Designing an antibody Fv against a Streptomyces DUF7848 domain-containing protein

Target sequence: MRALLRHVVWRLGLASPVADLYAECVVCGERSPVVHDRDVEDGPEDWCIAHSGGHPSHRAFRAFVVSAWRTEPDDTVGDPSATG

Starting Fv: VH: QVQLQQSGTELMRPGASVKISCKAFGYTFTKRRMNWMKQRPGQGLDWIGYIKPKKGDTTNNRKFKGKATLTVDRSSSTAYMELSSLTSEDSAVYYCARDAPTGRAGDYWGQGTLVTVSA VL: DIVLTQSPTYLAVSLGQRATISCRASESLYRTGNNDLHWYQQKPGQPPKLLIYRASNLASGIPARFSGSGSRTDFTLTINPVETDDVATYYCQQSWSEPITFGSGTKLEIK

A model of the two together, with the target as the first chain:
């Protein structure tokens, strides 16, 4: 009889609890600074407003939230004797 | 003109609690995270955690879970850190530092608060 | 936790020469076109002072003889030329993940 009771099962989780936040002008492709909180001074929202102030025809933006993910092996879930 | 002004030196006995203040000047207090760091004499820096002043959300290094409690008073633009159940291992200089908007560096630091715990 | 290993621990450099300090991260610090690695100077009795943010950007008010380079796991702080005012301890710090961690420091002295 073979011991086929162990194999790797993978979980997906956050590699960092911190996300990257930035904006991009759809018209010219310029980007705001990257920040890690929406409510920071001189963040992407403030940047968009200032950008339109200097370029009145530039009124459309994309907003980005970028998360870092990592997979981890989950030996507890992958052990049939542990899960029953 | 950004400045962080910390409260003064604390001489404490084991088992007591101490609350350190960090008053912010020259920027919108609610728009930046406030970090706290510990530095024992002749040693490097340990990150204790941060608080987001707008809503009071905190994240603590697990190393300081149950030791440090972070709060703010928005009306006075002041961040606080309370250290509980003091031991000699808590003797250190403690710093507050504001997050930069990009990269999360500490762009402005308080002058430091020395806490000495002696038997 | 991300470990930052600085080398050397102690560095003695002649005035006017180049000082080079290394910081190695246990994981890549790269995200969204930047590296979340920062450098600080600390003199006795003072708080750390930010020198370089995101690996290579000079902080406001810092002289151009300070520079940072590197990417992902390998980073370098360069001071060229070294002046007497540069006698201090230097730390790297990562903000890629939590907990935020610091290197153990490099003491710079003048020969």
């Amino acid at each position: 009889m073979r011991a086929l009771l162990r194999h790797v099962v993978w979980r997906l989780g956050l590699a960092s609890p911190v996300a990257d936040l930035y904006a991009e002008c759809v018209v010219c492709g310029e980007r705001s600074p990257v920040v890690h909180d929406r409510d920071v001074e001189d963040g992407p929202e403030d940047w968009c407003i200032a950008h339109s102030g200097g370029h009145p025809s530039h009124r459309a933006f994309r907003a980005f939230v970028v998360s870092a993910w990592r997979t981890e092996p989950d030996d507890t879930v992958g052990d049939p004797s542990a899960t029953g | 003109q950004v400045q962080l002004q910390q409260s003064g030196t604390e001489l404490m006995r084991p088992g007591a609690s101490v609350k350190i203040s960090c008053k912010a000047f020259g920027y919108t207090f609610t728009k930046r995270r406030m970090n706290w760091m510990k530095q024992r004499p002749g040693q490097g820096l340990d990150w204790i955690g941060y608080i987001k002043p707008k809503k009071g959300d905190t994240t603590n290094n697990r190393k300081f879970k149950g030791k440090a409690t972070l709060t703010v008073d928005r009306s006075s633009s002041t961040a606080y850190m309370e250290l509980s159940s003091l031991t000699s291992e808590d003797s250190a200089v403690y710093y507050c530092a504001r997050d930069a908007p990009t990269g999360r560096a500490g762009d402005y630091w308080g002058q430091g608060t020395l806490v000495t715990v002696s038997a | 936790d991300i470990v930052l290993t600085q080398s050397p621990t102690y560095l003695a450099v002649s005035l006017g020469q180049r000082a080079t300090i290394s910081c190695r991260a246990s994981e890549s610090l790269y995200r969204t076109g930047n590296n979340d690695l920062h450098w600080y100077q600390q003199k006795p009795g003072q708080p750390p002072k930010l020198l370089i943010y995101r690996a290579s950007n000079l902080a406001s008010g810092i002289p151009a003889r300070f520079s940072g380079s590197g990417s992902r796991t390998d980073f370098t702080l360069t001071i060229n030329p070294v002046e007497t005012d540069d006698v201090a301890t230097y730390y790297c710090q990562q903000s890629w993940s939590e907990p935020i961690t610091f290197g153990s420091g490099t003491k710079l002295e003048i020969k």

The site on the target spans residues Ala15 to Asp20 with Tyr22, an acid-rich loop from Pro33 to Asp42, and the strand residues Val66, Ala68 and Arg70. Binder residues are labelled VH or VL, and all others belong to the target. Numbering runs sequentially along each chain shown.

Structures and binding outcomes alike are computed from modelled interfaces, not measured. Each trial is compared with the reference, the best design up to that point.

1. Suppose VH Lys31→Tyr + VH Arg104→Tyr + VL Glu27→Asp are introduced. VH Lys31 (CDR-H1) rests against Val40 and Glu41, VH Arg104 (CDR-H3) lies on Val18 and His36, and VL Glu27 (CDR-L1) forms a salt bridge with Arg70. What happens to binding? Result: it is predicted to weaken, and the starting design remains the reference. The variant cannot be placed reliably on the target. Removing positive charge near an acidic loop and shortening the acid that reaches Arg70 could both hurt, but the trial does not separate them.

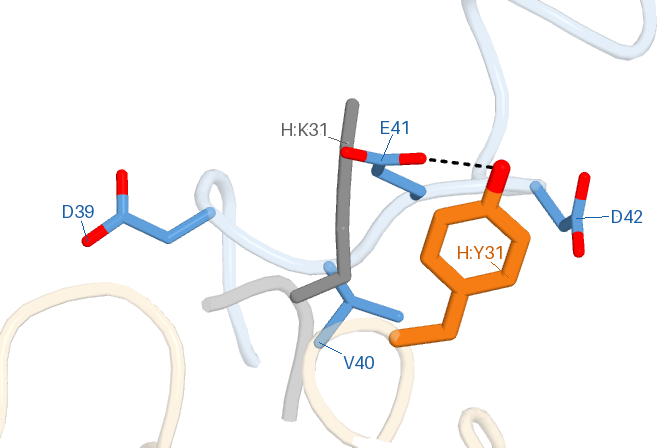
VH Lys31→Tyr near Asp39, Val40, Glu41 and Asp42, with the old side chain in gray, the new one in orange and target residues in blue. Throughout, dashed lines are the polar contacts of just the one model drawn; the description keeps to bonds found in a majority of the models.

2. VL Ser97 (CDR-L3) only grazes Ala15 and Ser16. What, in brief, is the consequence of VL Ser97→Thr? Result: a large predicted improvement, and this becomes the reference. VL Thr97 hydrogen-bonds to Ser16 and packs against it. Elsewhere, VH Thr28 gains a hydrogen bond to Glu41, the VH Gly103 backbone bonds to His36, and VL Arg31 settles against Val18. Threonine keeps the hydroxyl and adds a methyl group, which probably fills space and holds the hydroxyl in a useful orientation.

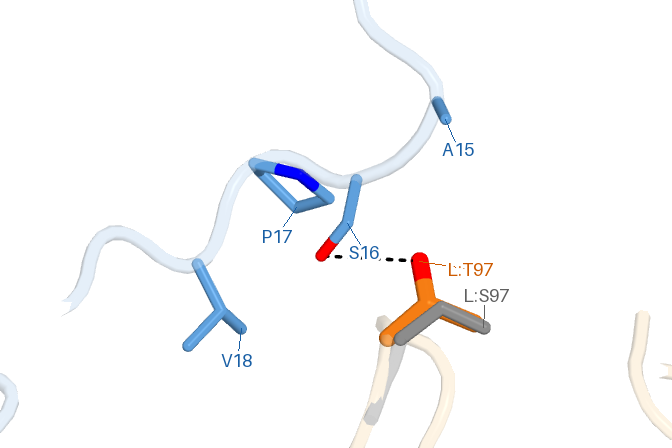
VL Ser97→Thr beside Ala15, Ser16, Pro17 and Val18.

3. VH Pro101 (CDR-H3) sits against Val40. Does VH Pro101→Lys make a better or a worse binder? Result: neither; predicted binding stays comparable, and the reference is unchanged. The lysine keeps the Val40 contact, hydrogen-bonds to the Glu41 backbone and forms a salt bridge with Asp42, while VH Thr28 loses its bond to Glu41. That loss, or the cost of drawing charged groups out of water, may cancel the gains.

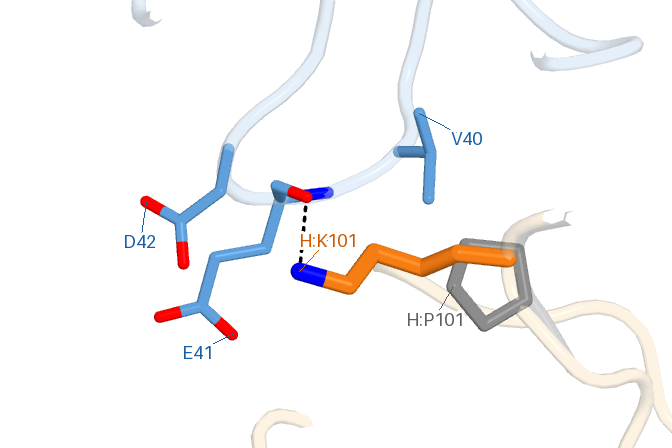
VH Pro101→Lys with Val40, Glu41 and Asp42.

4. VH Thr102 (CDR-H3) contacts Val34. What is the binding outcome of VH Thr102→Tyr? Result: a predicted improvement, carried forward with VL Thr97 as the new reference. The tyrosine lies against Pro33 and Val35 and hydrogen-bonds to the Asp42 backbone. VL Thr32 now touches Val34, and VL Arg54 bonds to the Val34 backbone and to His36. The ring probably covers this nonpolar patch better than threonine can, helping to outweigh the loss of the VH Lys52 salt bridge with Asp37 and the VH Gly103 bond to His36.

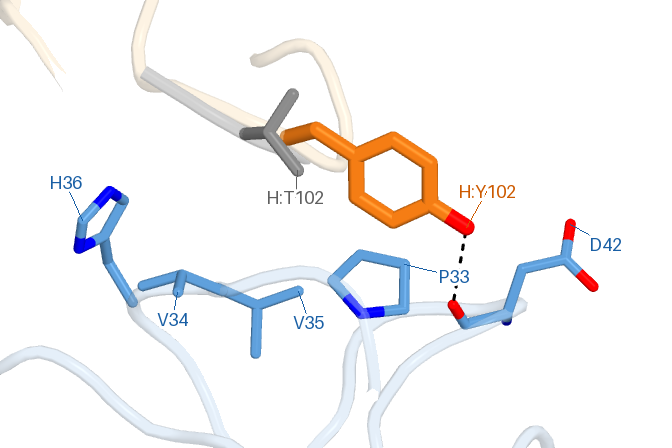
VH Thr102→Tyr with Pro33, Val34, Val35, His36 and Asp42.

5. Suppose the binder takes VH Lys31→Thr + VH Arg32→Gln + VL Asn34→Met. VH Lys31 leans on Glu41, its neighbor VH Arg32 brushes Val40, and VL Asn34 (CDR-L1) hardly meets Val34. How does binding respond? Result: it is predicted to weaken sharply, so the reference stays. No dependable binding arrangement emerges. Stripping positive charges from beside the acidic loop is a plausible cause, although the methionine may also contribute.

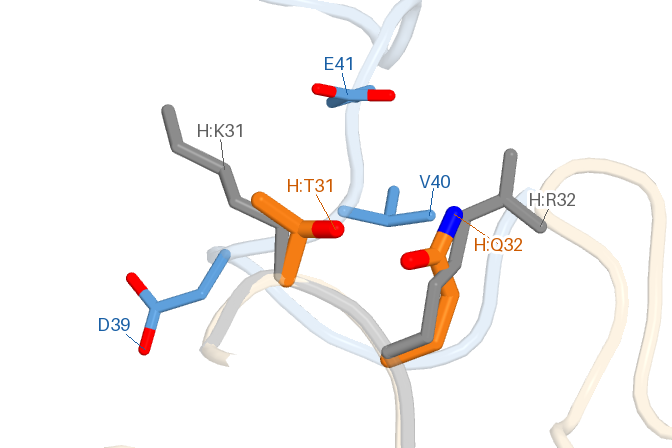
VH Lys31→Thr + VH Arg32→Gln, laid onto the earlier design's pose, near Asp39, Val40 and Glu41.

6. How would you sum up VH Pro101→Leu + VH Arg104→Asn + VL Thr97→Met? In the reference, VH Pro101 skims Val34, Val35, Val40 and Glu41, VH Arg104 rests on His36, and VL Thr97 bonds to and packs against Ser16. Result: a steep predicted decline, and the variant is dropped. Its position on the target is uncertain. Methionine lacks the hydroxyl that bonds to Ser16, and asparagine lacks the reach and charge of arginine. Either could matter, as could the leucine.

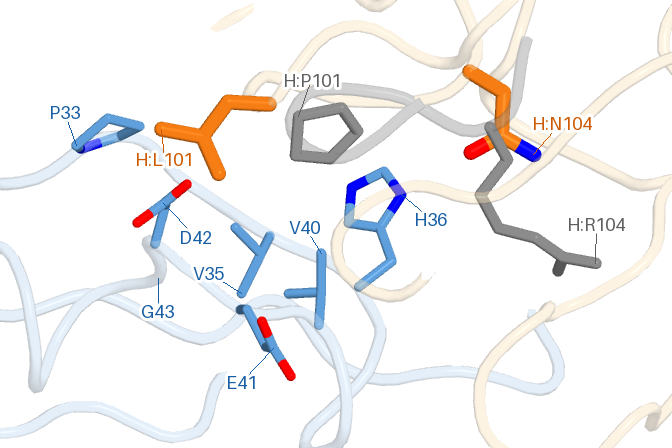
VH Pro101→Leu + VH Arg104→Asn near Pro33, Val35, His36, Val40, Glu41 and Asp42.

7. Does VH Lys31→Tyr + VL Asp36→Tyr + VL Trp96→Thr give a better or a worse binder? VH Lys31 contacts Glu41, and VL Asp36 (CDR-L1) just reaches His36. VL Trp96 (CDR-L3) covers Ala15, Ser16 and Ala68, with its backbone bonded to Ser16. Result: a much worse binder in the prediction, so the reference holds. VH Tyr31 spreads over Asp39, Val40 and Glu41, and VL Tyr36 packs against His36, but VL Thr96 retains only a faint contact with Ser16. The VH Tyr102 bond to Asp42 and the VL Arg54 bond to Val34 also disappear. Losing the broad tryptophan ring is a likely cost, though it is not tested alone.

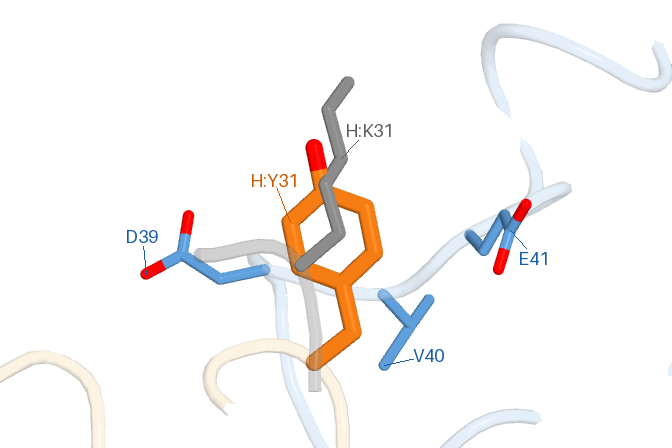
VH Lys31→Tyr against Asp39, Val40 and Glu41.

8. What is the outcome of VH Arg104→Asn + VL Thr97→Ile + VL Glu98→Tyr? The old residues touch His36, Ser16 and Pro17, respectively, with VL Thr97 also making its hydrogen bond. Result: a large predicted reduction in binding, and the reference is kept. The complex has no trustworthy arrangement. Isoleucine branches like threonine but has no hydroxyl. As in trial 6, that group and VH Arg104 are lost together, so both are suspects, along with the new tyrosine.

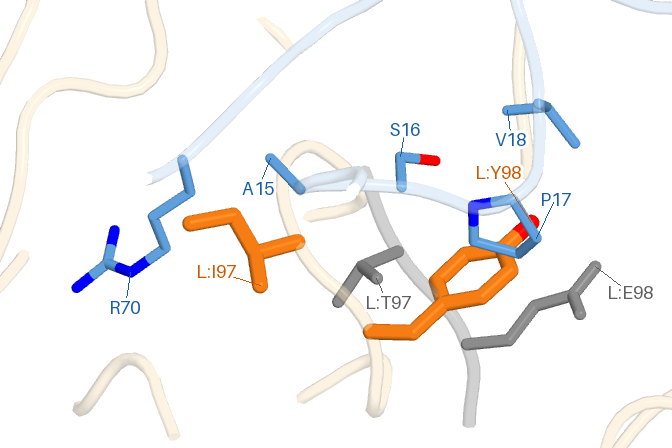
VL Glu98→Tyr + VL Thr97→Ile near Ala15, Ser16, Pro17, Val18 and Arg70.

9. VH Arg33 (CDR-H1) hydrogen-bonds to the His36 backbone and forms a salt bridge with Asp37. Suppose VH Arg33→Pro is introduced: what follows? Result: binding is expected to weaken, leaving the reference in place. Proline makes only a glancing contact with Asp37, and VH Tyr102 loses its hold on Pro33, Val35 and Asp42. VH Lys52 pairs with Asp37 again, but the like-charged VH Asp99 now lies close to that acid too. The arginine probably both anchors the target loop and offsets its charge.

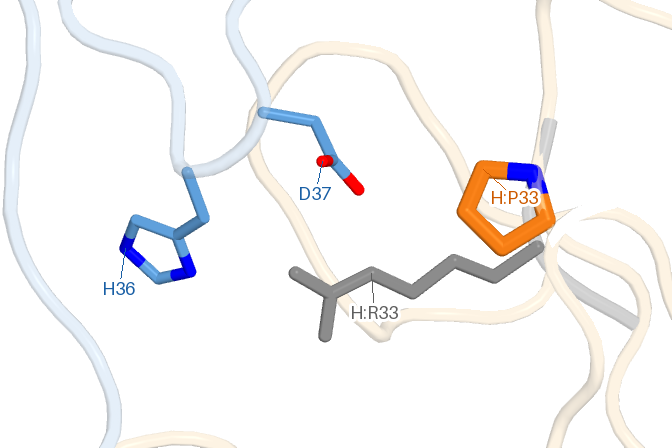
VH Arg33→Pro beside His36 and Asp37.

10. VL Ala59 (CDR-L2) has no lasting contact with the target. What effect does VL Ala59→Gln have on predicted binding? Result: negligible, and the alanine stays. The glutamine makes no stable contact either, presumably because this position is too far from the target.

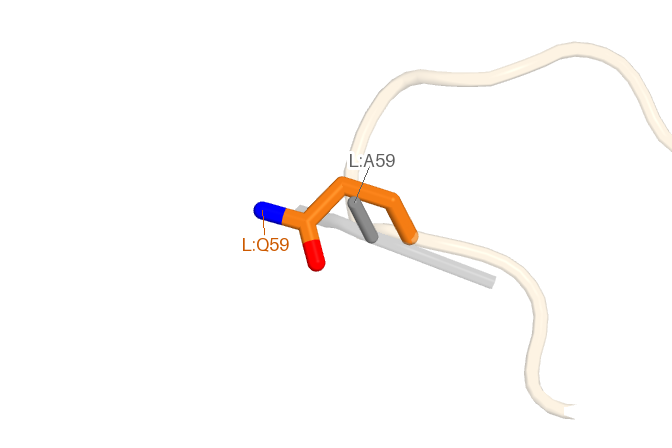
VL Ala59→Gln, with no target residue close enough to be drawn.

11. VL Thr32 (CDR-L1) hydrogen-bonds to Asp20 and nestles against Asp20, Tyr22 and Val34. Is the binder better or worse with VL Thr32→Arg? Result: far worse in the prediction, and the threonine is retained. The variant finds no convincing placement. Although arginine complements the charge of Asp20, it is probably too large for this spot, and the neighboring VL Arg31 already pairs with that acid.

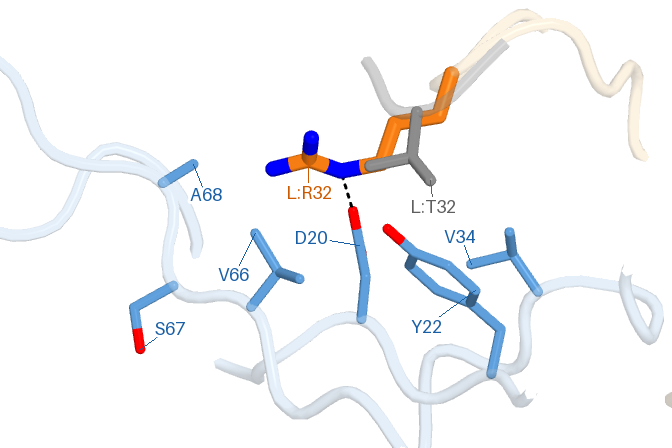
VL Thr32→Arg among Asp20, Tyr22, Val34, Val66, Ser67 and Ala68.

12. VL Arg31 (CDR-L1) hydrogen-bonds to Ser16 and the Val18 backbone, lies along Val18 and Asp20, and forms a salt bridge with Asp20. What comes of VL Arg31→Val? Result: a large reduction in predicted binding, so the reference stands. The Fv can no longer be positioned with confidence. Valine is short, uncharged and unable to make side-chain hydrogen bonds, so the substitution probably removes a central anchor.

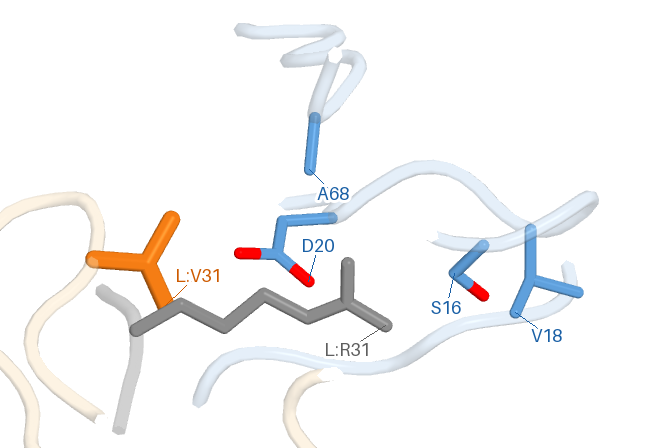
VL Arg31→Val near Ser16, Val18, Asp20 and Ala68.

13. VL Arg54 (CDR-L2) hydrogen-bonds to the Val34 backbone and to His36. Suppose it is replaced, VL Arg54→Gln: how does binding fare? Result: it is predicted to weaken, and the arginine is kept. Glutamine holds no consistent contact, and VL Thr32 slips off Val34. Renewed contacts from VH Lys52, VH Pro101 and VH Gly103 do not compensate. Glutamine can donate hydrogen bonds but is probably too short to do so here.

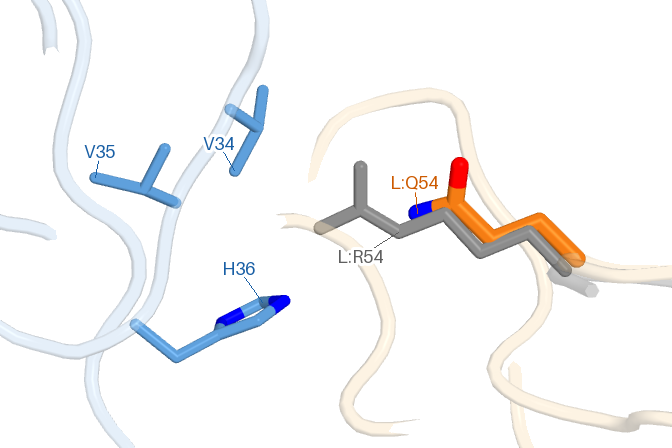
VL Arg54→Gln facing Val34, Val35 and His36.

14. What, briefly, is the consequence of VH Pro101→Lys + VL Glu27→Trp + VL Ser95→Gly? VH Pro101 lightly touches the acidic loop, VL Glu27 pairs with Arg70, and VL Ser95 (CDR-L3) brushes Val18. Result: a predicted improvement, and all three substitutions enter the reference. VH Lys101 packs against Glu41, bonds to its backbone and forms a salt bridge with Asp42. VL Trp27 lies against Arg70, possibly in a cation–π interaction, while VL Gly95 still only brushes Val18. VH Gly103 regains its bond to His36. Against this, VH Arg33 loses its salt bridge, VH Tyr102 loses its bond to Asp42, and VL Asp36 sits near the like-charged Asp20. The lysine alone changes little in trial 3, on an earlier reference, so no single substitution can take the credit.

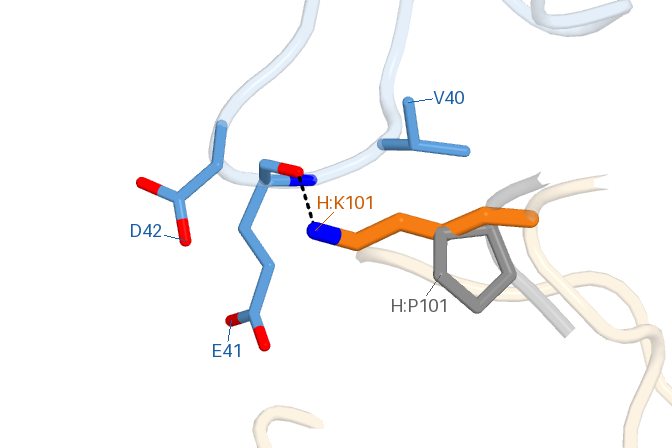
VH Pro101→Lys alongside Val40, Glu41 and Asp42.

15. VH Gly103 (CDR-H3) hydrogen-bonds through its backbone to His36. Does VH Gly103→Gln yield a better or a worse binder? Result: a worse one in the prediction, so the glycine remains. The glutamine finds no regular partner. VH Arg33 loses its bond to His36, VH Lys54 its salt bridge with Asp39, and VH Lys101 its bond to Glu41, although VH Lys52 engages Asp37 and VH Tyr102 reaches Val40. Glycine probably permits a loop shape or close approach that a side chain disturbs.

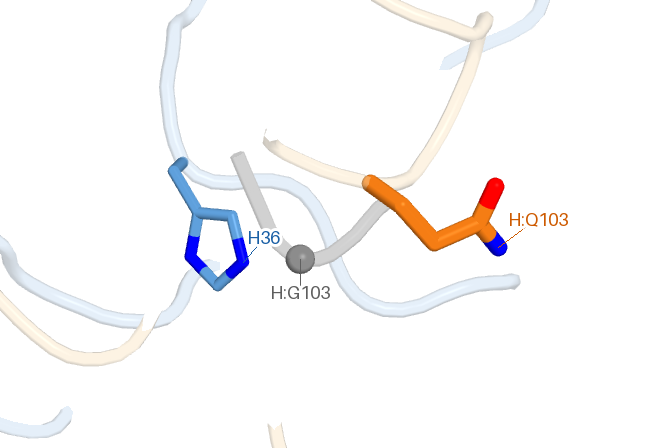
VH Gly103→Gln near His36.

The best design overall comes from trial 14 and carries VH Pro101→Lys + VH Thr102→Tyr + VL Glu27→Trp + VL Ser95→Gly + VL Ser97→Thr. It is predicted to bind far better than the start, with moderate confidence in the modelled interface.

Final Fv: VH: QVQLQQSGTELMRPGASVKISCKAFGYTFTKRRMNWMKQRPGQGLDWIGYIKPKKGDTTNNRKFKGKATLTVDRSSSTAYMELSSLTSEDSAVYYCARDAKYGRAGDYWGQGTLVTVSA VL: DIVLTQSPTYLAVSLGQRATISCRASWSLYRTGNNDLHWYQQKPGQPPKLLIYRASNLASGIPARFSGSGSRTDFTLTINPVETDDVATYYCQQGWTEPITFGSGTKLEIK

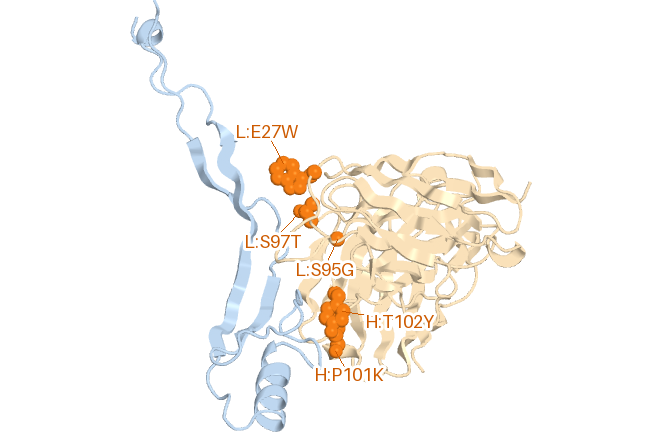
The whole final complex, with the target in pale blue, the binder in pale orange and side chains that differ from the start as orange spheres.

What does this target want from a binder? Along Ala15 to Tyr22, the predictions favor a long, positively charged hydrogen-bond donor at VL 31 and compact threonines at VL 32 and VL 97. Along Pro33 to His36, they favor an aromatic ring at VH 102, arginines at VH 33 and VL 54 that reach the target backbone, and glycine at VH 103. Support for VL Trp96, VH Lys31 and VH Arg104 is less direct, as it is for the added VH Lys101, VL Trp27 and VL Gly95, because it comes from combined substitutions.

The predictions argue against shortening the anchoring arginines, putting a bulky residue at VL 32 or adding a side chain at VH 103. Removing the VL 97 hydroxyl or positive charge near the acidic loop also looks risky. Charge matching alone does not secure a predicted gain: the side chain must also fit its space and preserve the contacts around it.